Researcher: A protein surface that mixes greasy side chains with polar and charged ones poses a problem: a binder must cover the former while compensating the latter for the water they lose. Our target, a PE domain-containing protein from Tsukamurella, has such a site, mostly helical.

Target: MSDGTLGQIMDEAQAAIADRPNMVMDGNPHEELARALERHAERITEAAKGLREVGRINYLGPTVEGEAATYNIRLGAVEHEQSLRSTYLAQATEARALAESIRATGRRILRTEGVSADEIDRLIRQ

Starting 91-residue minibinder: ESLEESLERGRERGRERLREAAREAGVEVTPEDEEEVAEYAEAAEFARRAYEKALKSKDKEFREDFKRAYEAFKEPLKTAIESNVEKASKR

The predicted pose of the binder on its target:
């Protein structure tokens, strides 16, 4: 439903990036990229939740064959699935932290260009 | 090349990467699997273009922030490919 609106926002961010160094930009590219990172982190987090359900392992009991089968299932599924899930969660955390770092950079650049604090707060979320 | 054209090319490259990984693993992927990976590939291509344009800036911190953003979009694409191959192998 929002795909066309997202595309319009991204086109504007691309254009604004091209003019970046000495202009106060409408549709600030740091804020646009930060928002994209946050949406991406949300997508990643949901994918990680799905992996948690797939990675569950039922142990088969104490027989030699049951223990060997459970060990192989746990090694292949749990370690692999936990590795992917852990990787996703780390990626989502990093994306969120990076969004805030990018906002901070955007504020610094605007202040260096002489943009007022009120206008900066209008362009970049806190 | 327009942003929309670039994003579509990125989506198709993502689908191709999934197909190759699936072939190497001996599993079959569905169009739904391909679409999931294509979404990650689209986001990565957007970030790549944003970084490419950010390279024109003389501000080093600006360029490095956009580089890190690009990497933050690229790594989940790799993970999504691996995840979809694993899910397919369990079907």
């Amino acid at each position: 439903m929002s795909d066309g609106t997202l595309g319009q926002i991204m086109d504007e961010a691309q254009a604004a990036i091209a003019d970046r160094p000495n202009m106060v930009m409408d549709g600030n590219p740091h804020e646009e990229l930060a928002r994209a990172l946050e949406r991406h982190a949300e997508r990643i987090t949901e994918a990680a939740k799905g992996l948690r359900e797939v990675g569950r392992i039922n142990y088969l009991g104490p027989t030699v064959e049951g223990e060997a089968a459970t060990y192989n299932i746990r090694l292949g599924a749990v370690e692999h699935e936990q590795s992917l899930r852990s990787t996703y969660l780390a990626q989502a955390t990093e994306a969120r932290a990076l969004a805030e770092s990018i906002r901070a950079t955007g504020r610094r650049i605007l202040r260096t260009e002489g943009v007022s604090a009120d206008e900066i707060d209008r362009l970049i979320r806190q | 090349e327009s942003l929309e054209e670039s994003l579509e090319r990125g989506r198709e490259r993502g689908r191709e990467r999934l197909r190759e990984a699936a072939r190497e693993a001996g599993v079959e992927v569905t169009p739904e699997d391909e679409e999931e990976v294509a979404e990650y590939a689209e986001a990565a291509e957007f970030a790549r273009r944003a970084y490419e344009k950010a390279l024109k800036s003389k501000d080093k911190e600006f360029r490095e922030d956009f580089k890190r953003a690009y990497e933050a979009f690229k790594e989940p694409l790799k993970t999504a490919i691996e995840s979809n191959v694993e899910k397919a192998s369990k079907r």

Modeller: All structures and binding outcomes here are computed, not measured. The starting design, our current lead, has no reliable placement on the target, so its contacts are unknown.

Researcher: How does Glu61Trp/Glu75Asp, in the binder's third helix, affect the bound state?

Modeller: It is predicted to be destabilised. Placement remains uncertain, and neither mutation can be blamed alone.

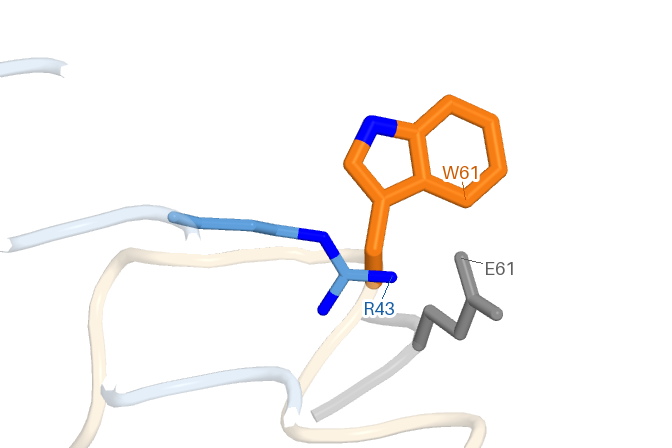
Glu61Trp near target Arg43, with the old binder overlaid on the new pose, the old side chain gray, the new orange and target residues blue. Here and below, any dashes link polar atoms that lie close in one sampled model; the discussion ignores those that don't recur across predictions.

Researcher: Does Ala69Glu/Phe73Ile, in the same helix, outperform the current lead?

Modeller: No, it is predicted to underperform. It adds a charge and removes an aromatic ring, and either could be responsible.

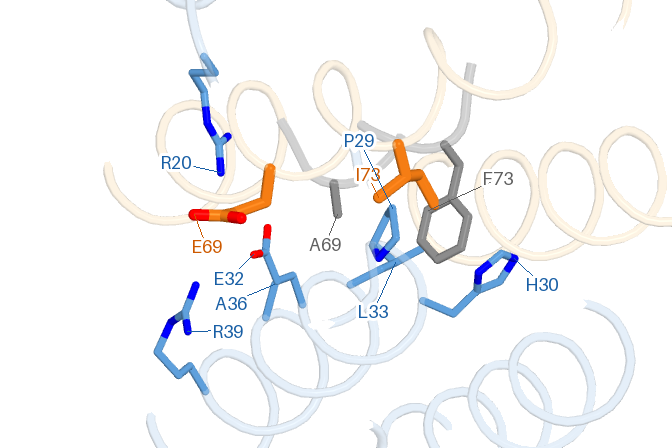
Overlay of Ala69Glu/Phe73Ile, with target residues including His30, Leu33 and Ala36.

Researcher: Is complex formation favoured or disfavoured by Tyr40Trp, in helix two?

Modeller: Disfavoured, in the prediction. No dependable contacts explain why the larger ring fares worse.

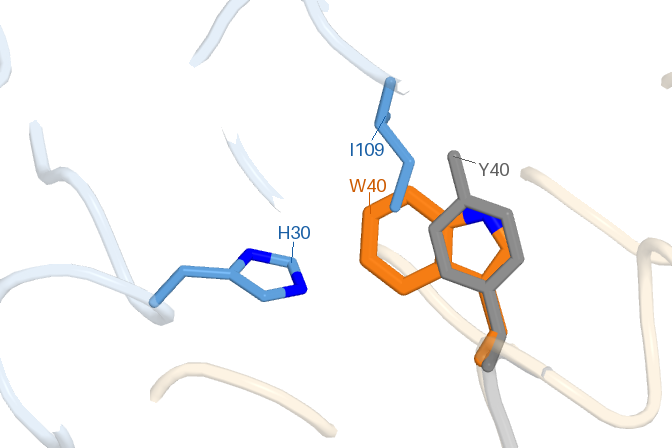
Overlay of Tyr40Trp, with target His30 and Ile109.

Researcher: Would Phe46Ser, also in helix two, loosen the binder's grip?

Modeller: Yes, its predicted grip loosens. Losing nonpolar surface may matter, though the pose is unresolved.

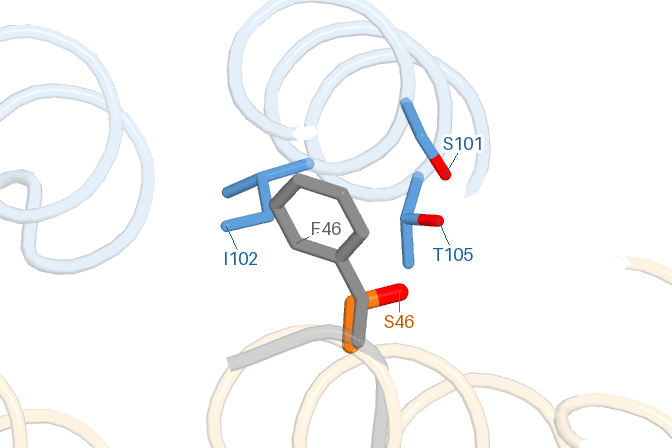
Overlay of Phe46Ser, with target Ser101, Ile102 and Thr105.

Researcher: Would Leu3Phe, in helix one, mature affinity?

Modeller: No, predicted affinity stays about flat, and placement is still unsettled. We keep leucine.

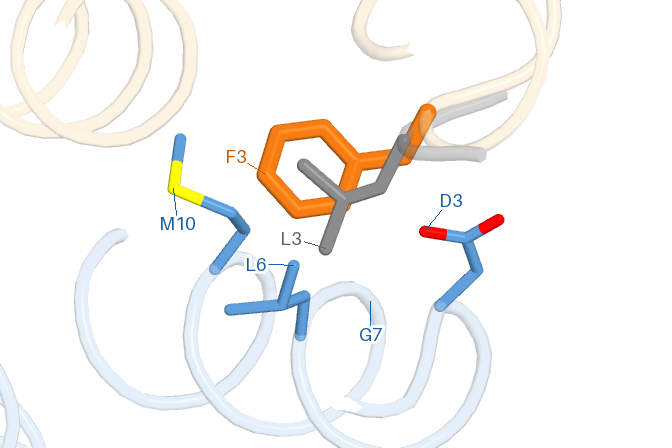
Overlay of Leu3Phe, with target Asp3, Leu6, Gly7 and Met10.

Researcher: What does Pro76Glu, in helix three, do to the bound state?

Modeller: It destabilises the modelled complex. Glutamate usually suits a helix better than proline, and there are no trustworthy contacts to explain this result.

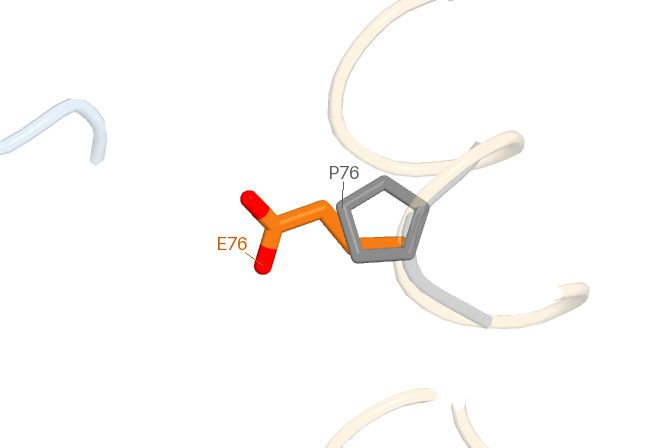
Overlay of Pro76Glu, with no target residue close enough to draw.

Researcher: Does Lys53Met, in helix two, bind better than the current lead?

Modeller: No, computed binding is worse. A positive charge is gone, but its role is unclear.

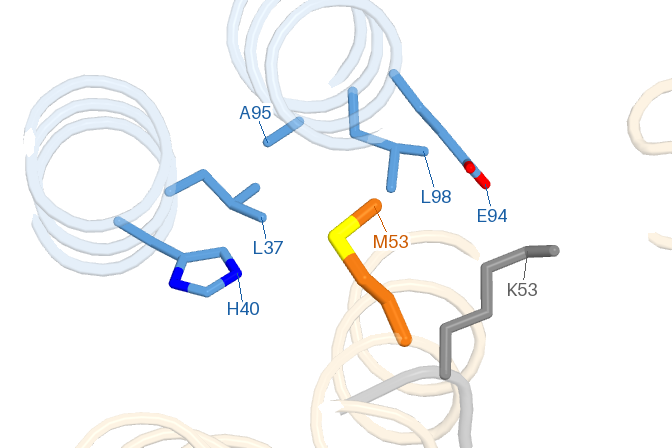
Overlay of Lys53Met, with target residues including Leu37, Glu94 and Leu98.

Researcher: Does Thr79Phe, in helix three, favour or disfavour the complex?

Modeller: It is predicted to disfavour it. A bulky ring replaces a small polar group, with the pose still uncertain.

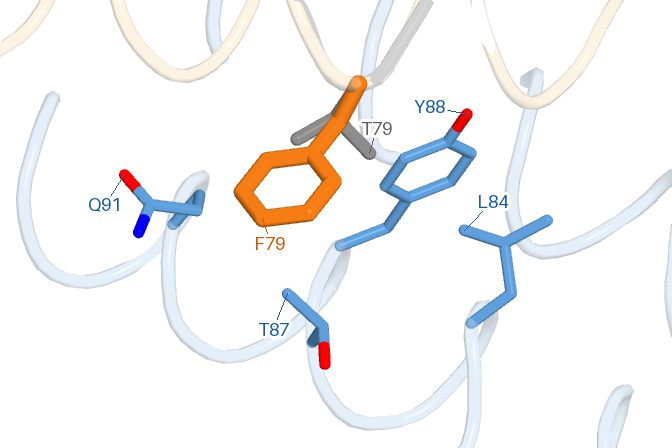
Overlay of Thr79Phe, with target Leu84, Thr87, Tyr88 and Gln91.

Researcher: Would the binder lose grip with Phe73Leu alone?

Modeller: Yes, its expected grip loosens. Both variants lacking this ring fare worse, suggesting that it is useful, although neither has a reliable pose.

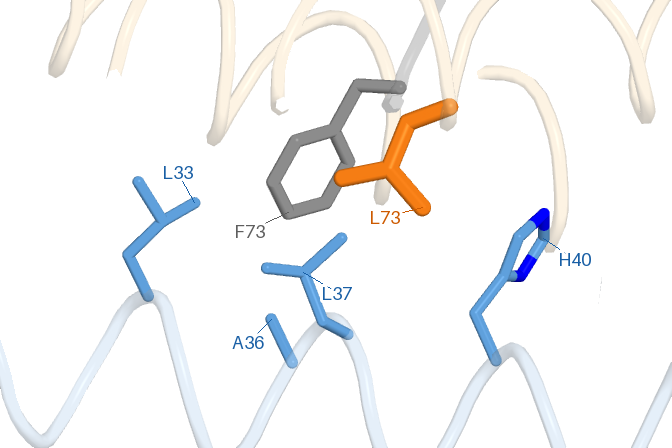
Phe73Leu, with target Leu33, Ala36, Leu37 and His40.

Researcher: Is Arg68Gln, in helix three, an affinity-maturing mutation?

Modeller: No, it erodes predicted affinity, with no clear structural explanation. The starting design remains the current lead.

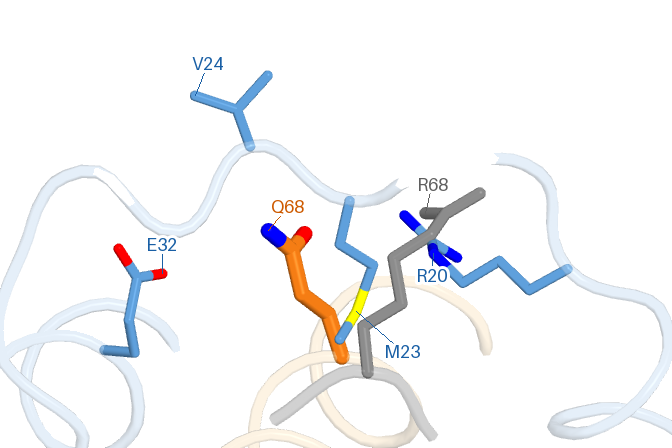
Overlay of Arg68Gln, with target Arg20, Met23, Val24 and Glu32.

Researcher: Asp65Leu/Glu86Phe replaces two acidic residues in helix three, their contacts unknown. How does the bound state respond?

Modeller: It is greatly stabilised in the prediction, and this variant becomes the current lead. The binder now has a defined pose: its Leu65 rests against target Ser101, Ile102 and Thr105, and its Phe86 against target Val54, Ile73, Ala77 and Leu84. Burying carboxylates is costly, so hydrophobic side chains probably suit these uncharged patches better. The two mutations' contributions cannot be separated.

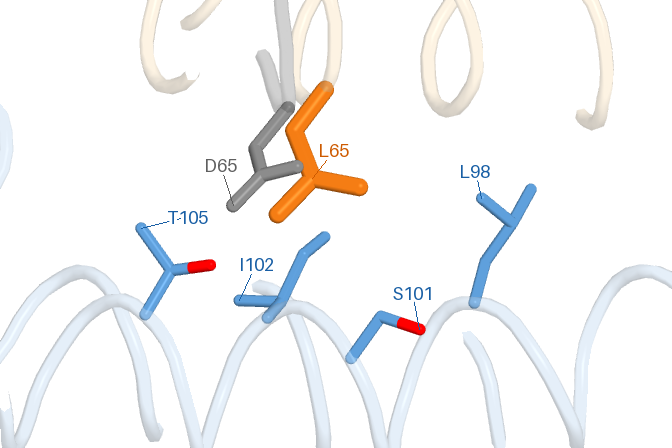
Asp65Leu, with target Leu98, Ser101, Ile102 and Thr105.

Researcher: Binder Ala69 just grazes target Leu33, Leu37, Leu98 and Ile102. Does Ala69Leu outperform the current lead?

Modeller: No, predicted binding is far worse, and the pose becomes unreliable. The surroundings are hydrophobic, but probably too cramped for leucine. Alanine stays.

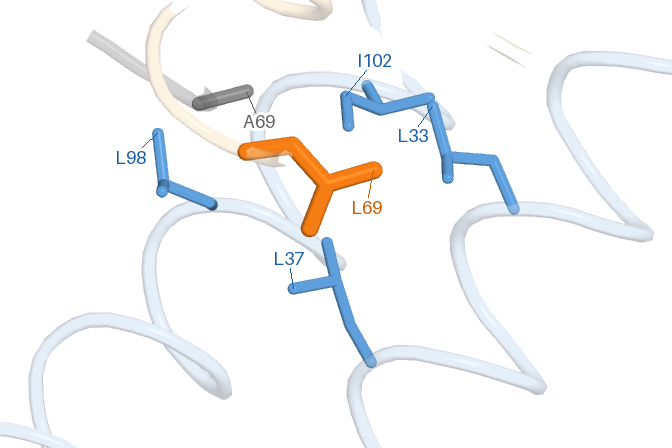
Ala69Leu, with target Leu33, Leu37, Leu98 and Ile102.

Researcher: Binder Phe62, early in helix three, lies against target His30 and Ile109. Is complex formation favoured or disfavoured by Phe62Thr?

Modeller: Favoured, by prediction, so it joins the current lead. Threonine keeps contact with target His30 and hydrogen-bonds to it. Nearby, binder Asp59 now meets target Ile109, and binder Glu61 gains packing and a hydrogen bond with target Thr105. These gains seem to outweigh a lost hydrogen bond between the binder's Ala72 backbone and target His40.

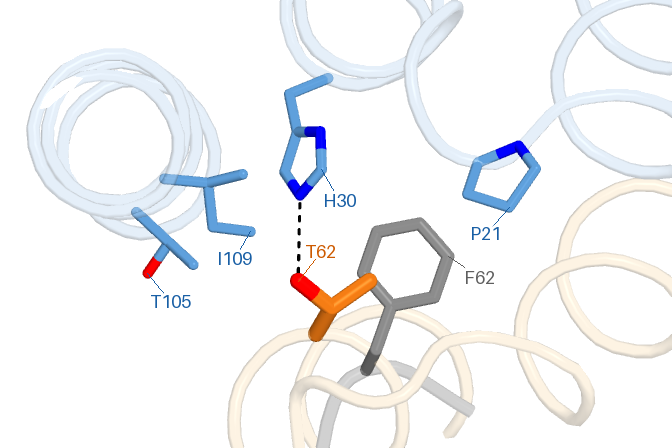
Phe62Thr, with target Pro21, His30, Thr105 and Ile109.

Researcher: In helix three, binder Ala72 brushes target Leu37, His40 and Leu98, while binder Ala80 scarcely reaches target Tyr88. Would Ala72Tyr/Ala80Ile lose grip?

Modeller: Yes, the modelled grip loosens, so both alanines stay. The tyrosine contacts target Leu37, His40, Gln91, Glu94, Ala95 and Leu98, hydrogen-bonding to His40 and the Gln91 backbone. The isoleucine meets target Tyr88. Despite further gains elsewhere, binder Ala69, Phe73 and Pro76 lose their packing against target Leu37, Ala36 and Ile44, respectively. The added bulk may wedge the helices apart, though neither mutation is isolated.

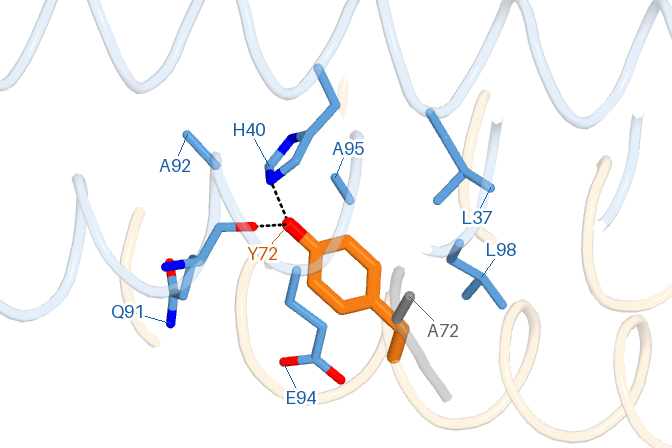
Ala72Tyr, with target residues including Leu37, His40, Gln91 and Leu98.

Researcher: Binder Glu61 touches and hydrogen-bonds to target Thr105, and forms a salt bridge with target Arg108. Would Glu61Asp mature affinity?

Modeller: No, computed affinity is about level, and glutamate stays. The shorter aspartate keeps the salt bridge but loses target Thr105, suggesting that this contact adds little.

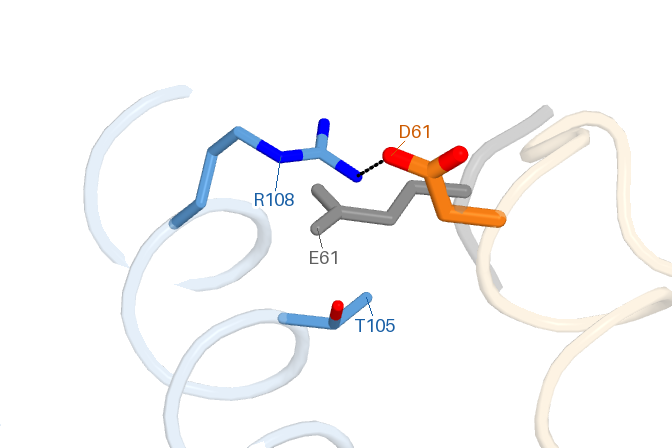
Glu61Asp, with target Thr105 and Arg108.

Researcher: Binder Thr62 sits against target His30 and hydrogen-bonds to it. How would you characterise the impact of Thr62Val?

Modeller: The predicted bound state is strongly destabilised, so threonine stays. Valine only skims target His30 and Ile109, while binder Asp59 and Ala69 lose packing with target Ile109 and Leu37, respectively. Valine resembles threonine with a methyl replacing the hydroxyl, which points to the hydrogen bond as important. It apparently offers neither that bond nor phenylalanine's reach.

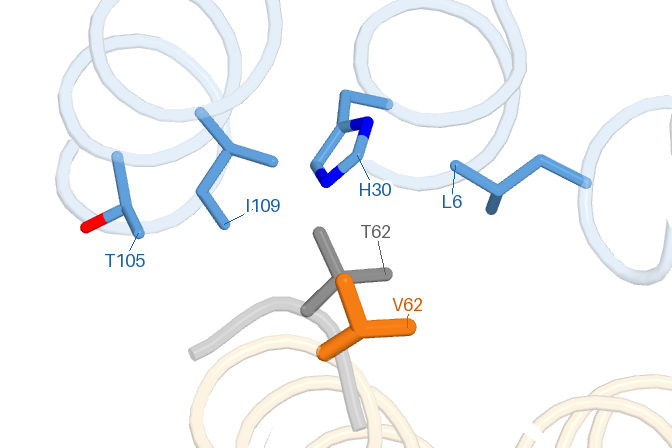
Thr62Val, with target Leu6, His30, Thr105 and Ile109.

Researcher: Binder Lys90, at the end of helix three, leans on Val54 in a target loop. Does Lys90Leu outperform the current lead?

Modeller: Yes, it is predicted to bind better and is carried forward. Leucine settles against target Ile73 instead, and the binder's Ala72 backbone regains its hydrogen bond to target His40. Leucine probably extends the hydrophobic contact made by binder Phe86, one turn away.

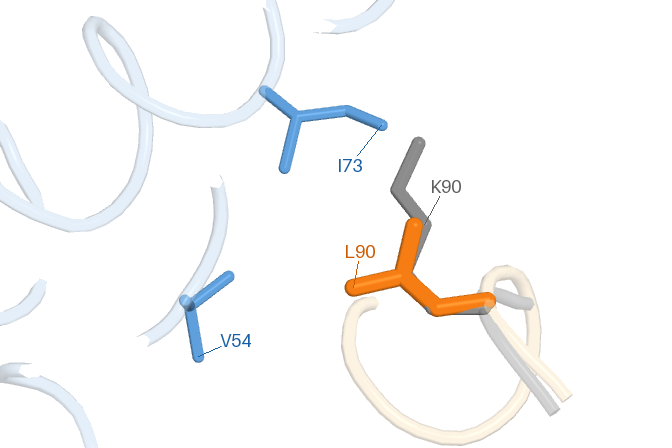
Overlay of Lys90Leu, with target Val54 and Ile73.

Researcher: Which design is best overall?

Modeller: Phe62Thr/Asp65Leu/Glu86Phe/Lys90Leu, which has a confidently modelled interface and is predicted to bind far better than the start.

Its sequence: ESLEESLERGRERGRERLREAAREAGVEVTPEDEEEVAEYAEAAEFARRAYEKALKSKDKETRELFKRAYEAFKEPLKTAIESNVFKASLR

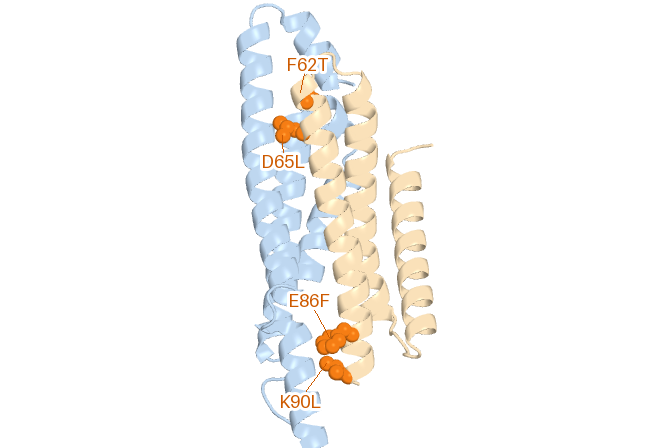
The whole final complex, with the target pale blue, the binder pale orange and side chains that differ from the start as orange spheres.

Researcher: What does this target want from a binder?

Modeller: The predictions favour a long helix, here the third, with hydrophobic side chains facing uncharged patches: binder Leu65 against target Ile102, and binder Phe86 and Leu90 around target Ile73. In between, binder Phe73 and Pro76 meet target His40, and binder Thr79 hydrogen-bonds to target Gln91. From helix two, binder Tyr40 and Phe46 add aromatic packing around target His40 and Leu33, respectively.

At the start of helix three, they favour polar partners: a small hydroxyl-bearing residue at binder position 62 for target His30, and either acid at binder position 61 for target Arg108. They argue against valine at binder position 62, removing the rings at 46 and 73, and adding bulk at 69, at 79, or at 72 and 80 together. Where the helices approach closely, small side chains appear to preserve the fit.